The binder, a nanobody, covered the exposed β-sheet face of a bacterial cold shock protein, a patch of aromatic side chains bordered by lysine-bearing loops. All structures and binding effects described here were predicted by computation, and none was measured at the bench.

The target sequence was: MAVFLHSGCRTSGQNLREERKREAMPEGKVKWFNEQKGFGFIEKDEGGDVFVHYSAIQSSGFKTLYEGQRVSFEVQTGQKGPAAVNVKPI

The starting nanobody sequence was: QVQLQESGGGLVQAGGSLRLSCAASGSSIINYLMGWYRQAPGKQRELVAVIYDDFTRYADSVKGRFTISRDNAKNTVYLQMDSLRPEDTAVYYCNARNMDDIFISYWGQGTQVTVSS

Structure prediction before any mutation:
Amino acid sequence: MAVFLHSGCRTSGQNLREERKREAMPEGKVKWFNEQKGFGFIEKDEGGDVFVHYSAIQSSGFKTLYEGQRVSFEVQTGQKGPAAVNVKPI
Amino acid sequence: QVQLQESGGGLVQAGGSLRLSCAASGSSIINYLMGWYRQAPGKQRELVAVIYDDFTRYADSVKGRFTISRDNAKNTVYLQMDSLRPEDTAVYYCNARNMDDIFISYWGQGTQVTVSS
Repeated sequence: MAVFLHSGCRTSGQNLREERKREAMPEGKVKWFNEQKGFGFIEKDEGGDVFVHYSAIQSSGFKTLYEGQRVSFEVQTGQKGPAAVNVKPI
Repeated sequence: QVQLQESGGGLVQAGGSLRLSCAASGSSIINYLMGWYRQAPGKQRELVAVIYDDFTRYADSVKGRFTISRDNAKNTVYLQMDSLRPEDTAVYYCNARNMDDIFISYWGQGTQVTVSS
């Protein structure tokens, strides 16, 4: 599990001037989620849609999402298709 | 390695119809989540429709007007677009996502759809 470390650099004891502010984790709203197939899509607050697989859901219980649910997440990007990871209800 | 080639875009008057095709090569798309996305200028790419096995789902803005389908024998996915509106104007992209490794997907180069009022 990758904790999304806002501190992609760890600065000890001097958090001020060298602090690298990262954007807050993306947030969005679940468009829909199909429990039987194990995937769905999130509408990002910044616009656009991102795929989410059930394995990306941070939950100790049943891994599902509900239409309209607010979530925070990270987006894995690159030539491979972007997908939401570390998806948490908020 | 899947290569996707979209076709069928063009200029059409509001109320008209177009049928987009996405021909895949390199591998069978039978175990892929196939989808159509669109991107209007200055906007993020948004999902239009997906098809996986017998499951289909549409964006609310296109429900009842657009129909996604696939022909596994031709390794091709279609998007029938009816009752087109100016706000449907965008570049439409086909995507194939490997459901055995969800971080692997392939995009076509896109086809322009322009709906004039």

Residues were numbered sequentially along each chain, not by an antibody scheme. All mutations were in the binder, and each candidate was built on the current lead and compared with it.

The first candidate carried asparagine in place of Asp101 and threonine in place of Ile104, both in CDR3. Asp101 had no steady contact, and Ile104 only grazed target Lys80. In simulations, the variant was predicted to bind more favorably than the starting design, and it became the current lead. Its contacts were unchanged and did not explain the gain.

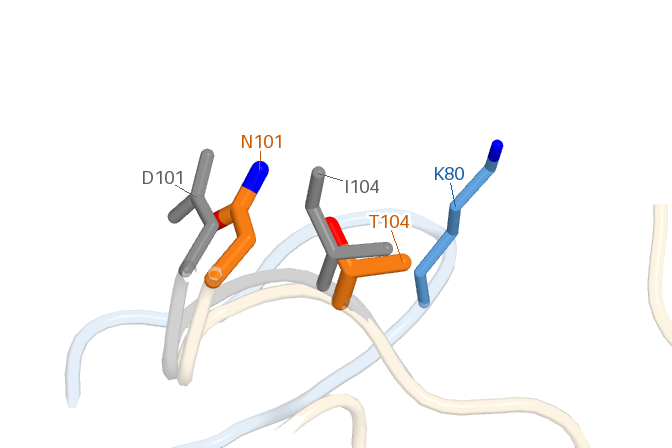
Thr104 in place of Ile104 and Asn101 in place of Asp101, with target Lys80; in close-ups, old side chains are gray, new ones orange and target residues blue. Throughout, dashed lines are the polar contacts of just the one model drawn; a bond that most other predictions lack is treated as absent in the text.

Lysine was then put in place of Arg57 (CDR2), which lay against target Trp32 and paired with Glu67, and glutamate in place of Ser105 (CDR3), which brushed target Lys80 and Gly81. The predicted effect was to reduce binding, and the lead was retained. Glu105 rested on target Gly81. Lys57 kept the tryptophan contact but not the salt bridge, perhaps for lack of arginine's reach.

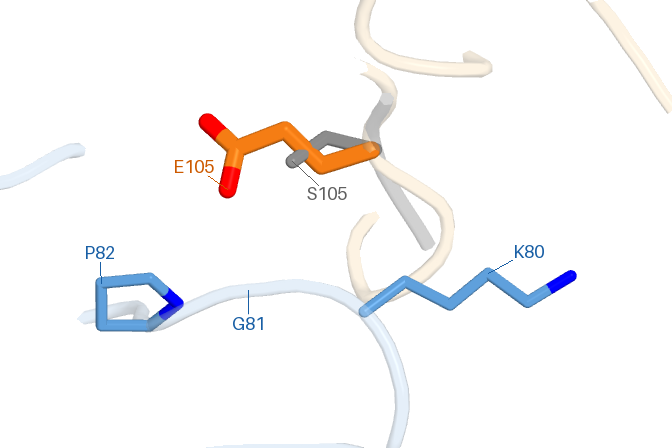
Glu105 in place of Ser105, with target Lys80, Gly81 and Pro82.

Another candidate had tyrosine in place of Phe55 (CDR2), which contacted target Trp32, Asn34 and Phe39, and serine in place of Thr104, which skimmed target Lys80. The model suggested that these mutations hindered recognition, and they were dropped. Tyr55 kept those partners and added target Lys37, while Ser104 still skimmed Lys80, so the contacts offered no explanation.

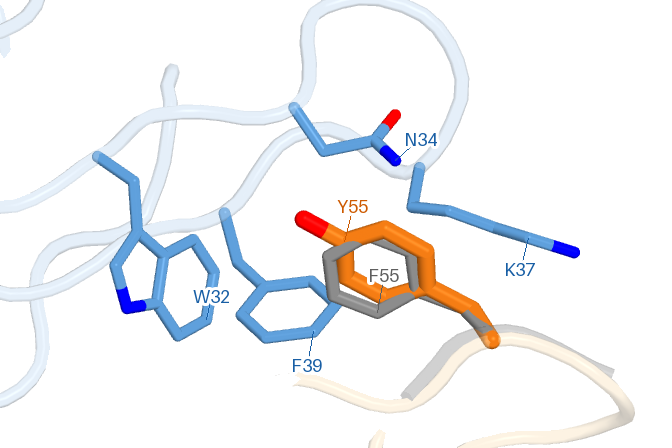
Tyr55 in place of Phe55, with target Trp32, Asn34, Lys37 and Phe39.

Valine in place of Ser105 was combined with leucine in place of Tyr106, two CDR3 residues that lightly touched target Lys80. Following these mutations, the binder was expected to bind more weakly, so the lead stood. Val105 pressed on target Gly81 and Leu106 made no steady contact. A branched side chain may have fitted poorly against the target loop.

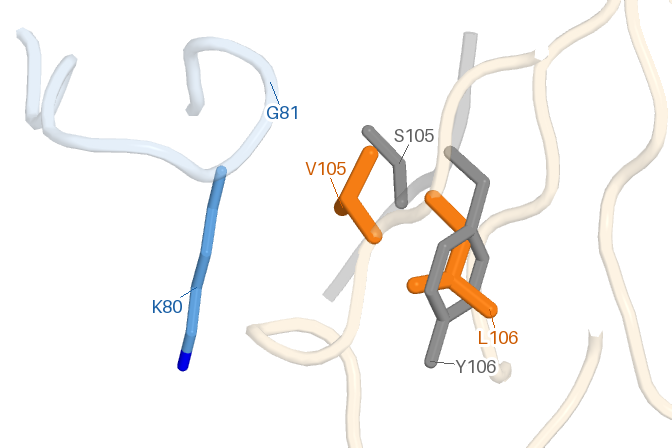
Val105 and Leu106 in place of Ser105 and Tyr106, with target Lys80 and Gly81.

Next came serine in place of Ile30 (CDR1), which had no steady contact, and alanine in place of Ser105, at the edge of target Lys80 and Gly81. With both present, computed binding rose, and this became the current lead. Ser30 made no contact, but binder Ala105 and Phe103 each formed a backbone hydrogen bond with target Gln79, and binder Arg97 gained packing and a hydrogen bond at target Gly81. The small methyl group plausibly let the two backbones settle together, although its effect was not isolated.

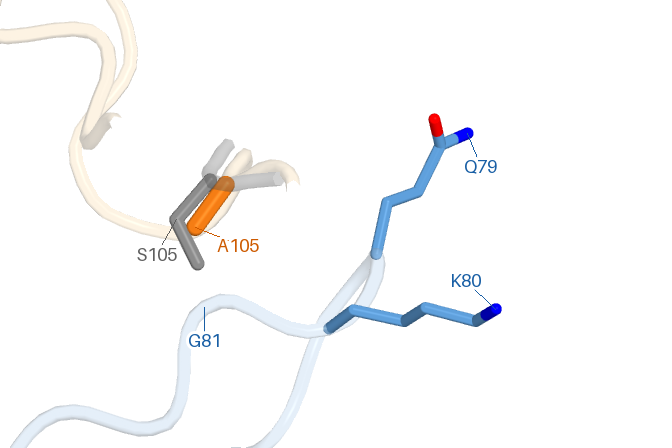
Ala105 in place of Ser105, with target Gln79, Lys80 and Gly81.

In CDR3, threonine was put in place of Arg97 and valine in place of Phe103. Arg97 lay on target Phe51 and hydrogen-bonded to the backbone of Gly81 and Pro82; Phe103 covered target Gln76, Ala83 and Val85 and made backbone bonds to Gln79 and Gly81. In simulations, the variant was predicted to bind less favorably, and it was set aside. Both new residues lay on target Phe51, with Val103 also reaching His53, where it apparently displaced binder Ile102. New contacts elsewhere seemingly did not offset the lost hydrogen bonds.

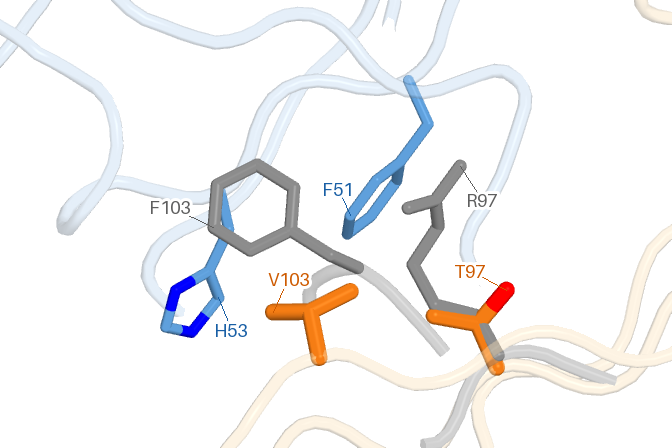
Thr97 and Val103 in place of Arg97 and Phe103, with target Phe51 and His53 and the old binder laid onto the new pose.

Histidine in place of Tyr52 (CDR2), which lay against target Lys37 and Phe39, accompanied glutamate in place of Ala105, the backbone partner of target Gln79. The predicted effect was a large reduction in binding, and neither was kept. His52 merely grazed Lys37, and binder Asp54 lost its salt bridge to that lysine. Glu105 lost the Gln79 bond, and binder Arg97 released target Gly81. Both CDR2 and CDR3 appeared to have loosened.

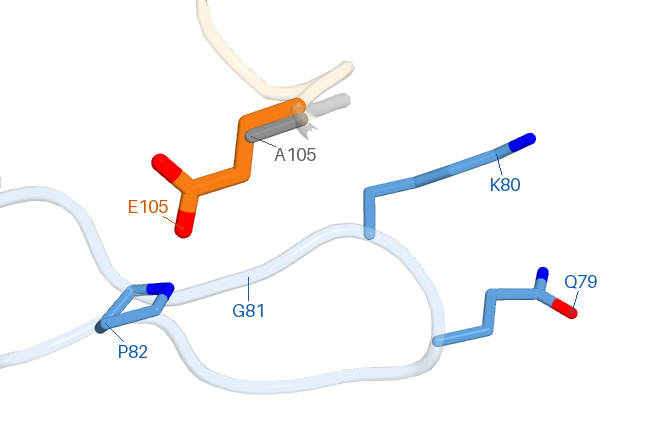
Glu105 in place of Ala105, with target Gln79, Lys80, Gly81 and Pro82.

A further candidate had proline in place of Tyr52 and phenylalanine in place of Arg57, whose partners were target Lys37 and Phe39, and Trp32 and Glu67, respectively. The model suggested greatly hindered recognition, and the lead was unchanged. The binder could not be placed reliably. Proline may have distorted CDR2, and phenylalanine could not supply a salt bridge.

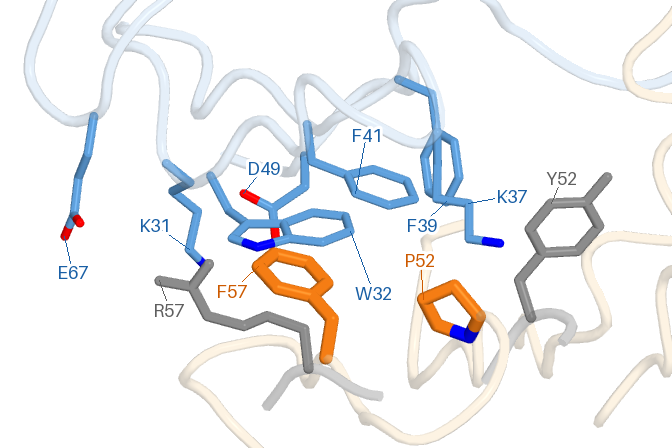
Pro52 and Phe57 in place of Tyr52 and Arg57, with target Lys31, Trp32, Lys37, Phe39, Phe41, Asp49 and Glu67.

Also in CDR2, leucine was put in place of Val50, which sat on target Trp32 and Phe41, and asparagine in place of Phe55, which touched target Trp32, Asn34, Lys37 and Phe39. Following these mutations, predicted binding was far weaker, and both were discarded. No dependable pose emerged. Crowding by leucine or loss of the aromatic ring could have disrupted packing around the target's tryptophan.

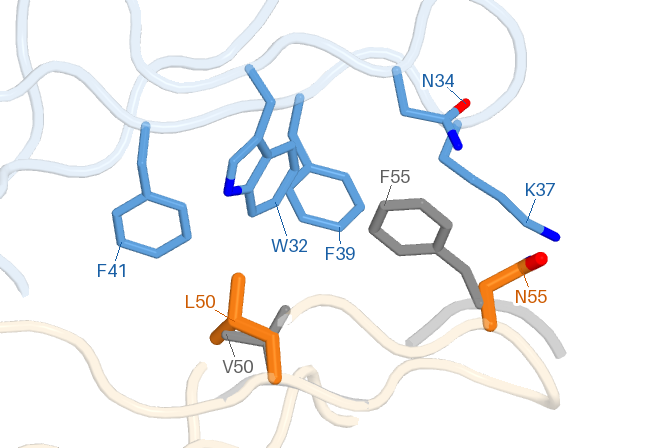
Leu50 and Asn55 in place of Val50 and Phe55, laid onto the earlier pose, with target Trp32, Asn34, Lys37, Phe39 and Phe41.

Tyrosine in place of Arg57, the partner of target Trp32 and Glu67, was paired with isoleucine in place of Thr104, which brushed target Gln79 and Gly81. With these present, computed binding fell, and the lead remained. Ile104 lay against Gln79. Tyr57, like lysine earlier, kept Trp32 but not Glu67, suggesting that the salt bridge mattered.

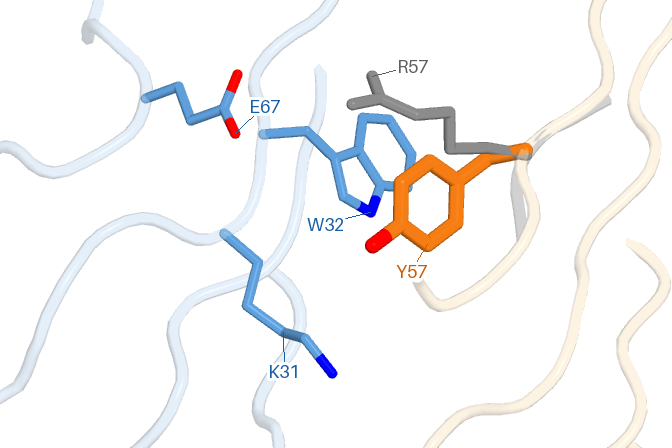
Tyr57 in place of Arg57, with target Lys31, Trp32 and Glu67.

Glutamine was put in place of Asp53 (CDR2), which paired with target Lys37, and histidine in place of Arg97, which spanned target Phe51, Gly81 and Pro82. In simulations, the variant was predicted to bind far less favorably, and it was not pursued. Gln53 retained only a hydrogen bond to Lys37. His97 kept Phe51 but was probably too short to reach the target loop, and binder Phe103 lost both backbone bonds.

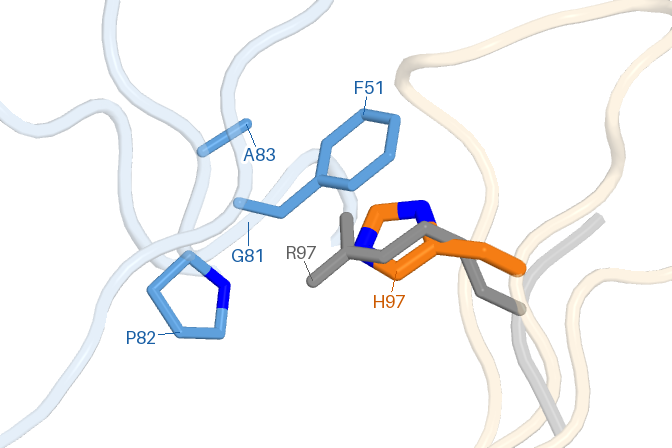
His97 in place of Arg97, with target Phe51, Gly81, Pro82 and Ala83.

Isoleucine in place of Thr104, lightly touching target Gln79 and Gly81, was then combined with aspartate in place of Ala105, bonded to target Gln79. The predicted effect was a steep drop in binding, leaving the lead intact. Ile104 had no steady contact and Asp105 only grazed target Gly81 and Pro82. Binder positions 103 and 105 lost their bonds to Gln79, consistent with a larger, charged residue pushing the loops apart.

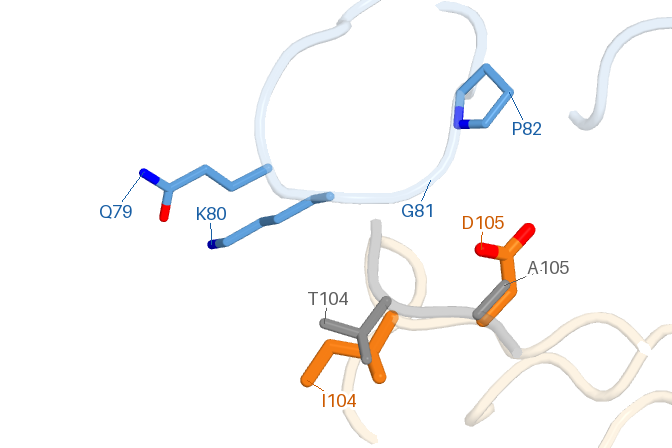
Ile104 and Asp105 in place of Thr104 and Ala105, with target Gln79, Lys80, Gly81 and Pro82.

Another candidate carried isoleucine in place of Phe55, which covered target Trp32, Asn34, Lys37 and Phe39, and methionine in place of Ile102 (CDR3), which lay on target Phe51 and His53. The model suggested hindered recognition, and neither was adopted. Ile55 touched only Lys37, Met102 had no steady partner, and binder Asp54 lost its salt bridge. Hydrophobicity without the matching shape was apparently insufficient.

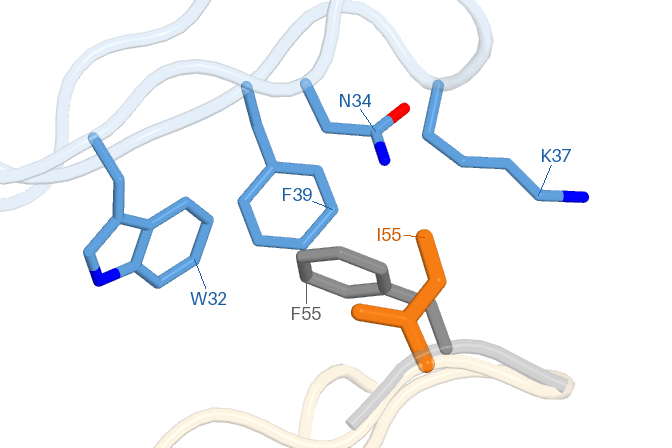
Ile55 in place of Phe55, with target Trp32, Asn34, Lys37 and Phe39.

Lysine in place of Asp53, the partner of target Lys37, came with valine in place of Ile102, on target Phe51 and His53. Following these mutations, the binder was expected to bind more weakly, and the lead held. Val102 kept both contacts, whereas Lys53 had none, making charge reversal beside Lys37 the likelier cause.

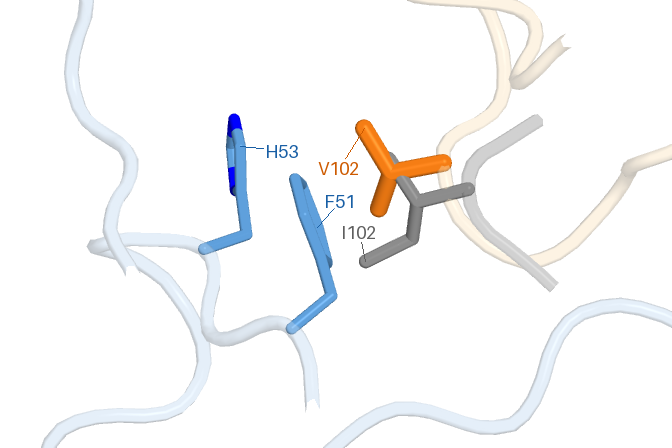
Val102 in place of Ile102, with target Phe51 and His53.

Aspartate was put in place of Asn31 (CDR1), which had no steady contact, and glutamine in place of Ala105, bonded to target Gln79. With both present, computed binding fell sharply, and the candidate was dropped. Asp31 made no contact. Gln105 packed against and hydrogen-bonded to target Lys80, but the Gln79 bonds and binder Arg97's hold on target Gly81 vanished, again suggesting little room at position 105.

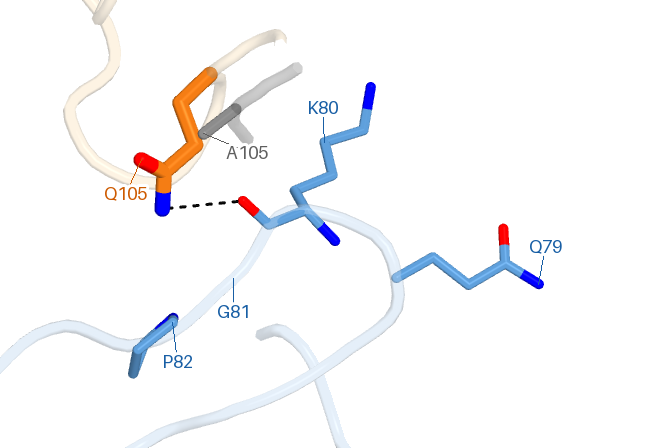
Gln105 in place of Ala105, with target Gln79, Lys80, Gly81 and Pro82.

Glutamine in place of Ala59 (CDR2), which grazed target Lys31, accompanied lysine in place of Arg97, which engaged target Phe51, Gly81 and Pro82. In simulations, the variant was expected to bind far less favorably, and it was rejected. Gln59 had no steady contact, Lys97 kept only Phe51, and binder Phe103, Ala105 and Trp107 each lost a hydrogen bond to the target loop. Charge alone apparently could not replace arginine's forked hydrogen-bond donor.

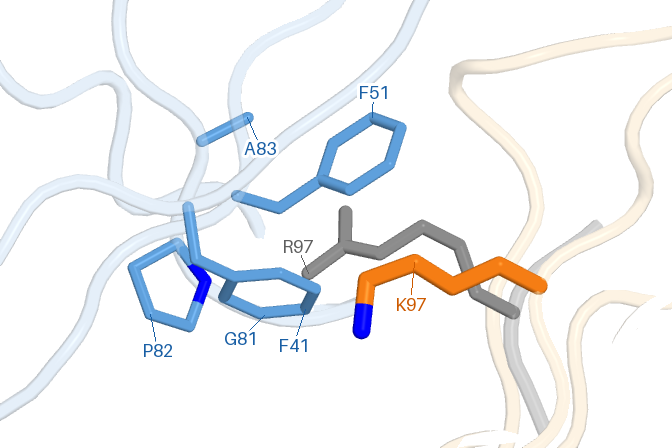
Lys97 in place of Arg97, with target Phe41, Phe51, Gly81, Pro82 and Ala83.

In CDR1, valine was put in place of Ile29 and aspartate in place of Asn31, neither of which steadily touched the target. The predicted effect was to improve binding, and this became the current lead. Neither new residue made contact, but framework Arg45 gained a backbone hydrogen bond with target Asp49, so any benefit was presumably indirect. The result also pointed to Gln105, rather than Asp31, as the earlier liability.

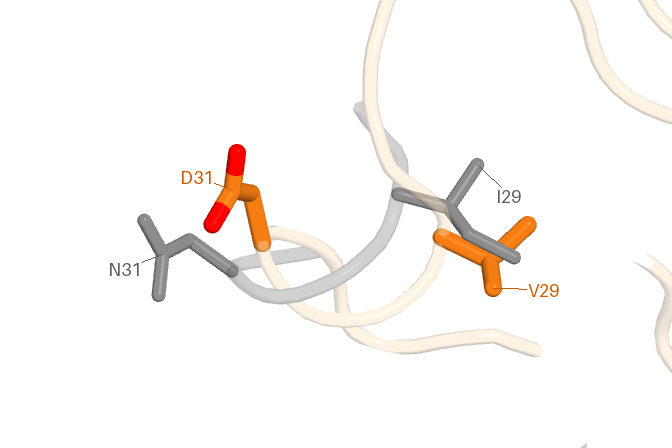
Val29 and Asp31 in place of Ile29 and Asn31, with no target residue close enough to be drawn.

This lead, carrying Val29, Ser30, Asp31, Asn101, Thr104 and Ala105, was the best overall. It had a confidently modelled interface and was predicted to bind far better than the starting design.

The final sequence was: QVQLQESGGGLVQAGGSLRLSCAASGSSVSDYLMGWYRQAPGKQRELVAVIYDDFTRYADSVKGRFTISRDNAKNTVYLQMDSLRPEDTAVYYCNARNMDNIFTAYWGQGTQVTVSS

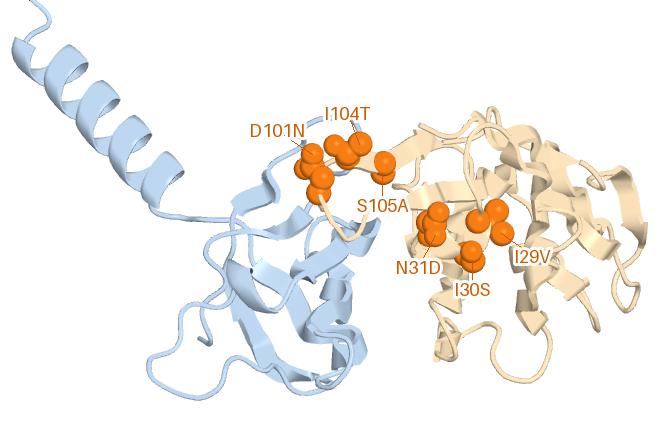
The final complex, with the target pale blue, the binder pale orange and side chains differing from the start as orange spheres.

Overall, the predictions favored nonpolar cover for target Trp32, Phe39, Phe41 and Phe51, supplied by binder Leu33, Tyr37, Leu47, Val50, Met99 and Ile102 and the rings of Tyr52 and Phe55. They favored aspartates at binder positions 53 and 54 facing target Lys37, and arginine at 57 for target Trp32 and Glu67. Against the target loop from Gln79 to Pro82, they favored arginine at 97, phenylalanine at 103 and a small alanine at 105, which together supported hydrogen bonding to the target backbone. Although mutations were only tested in pairs, the predictions argued against side chains larger than alanine or serine at 105, replacing either arginine, removing the CDR2 rings and placing a positive charge beside target Lys37.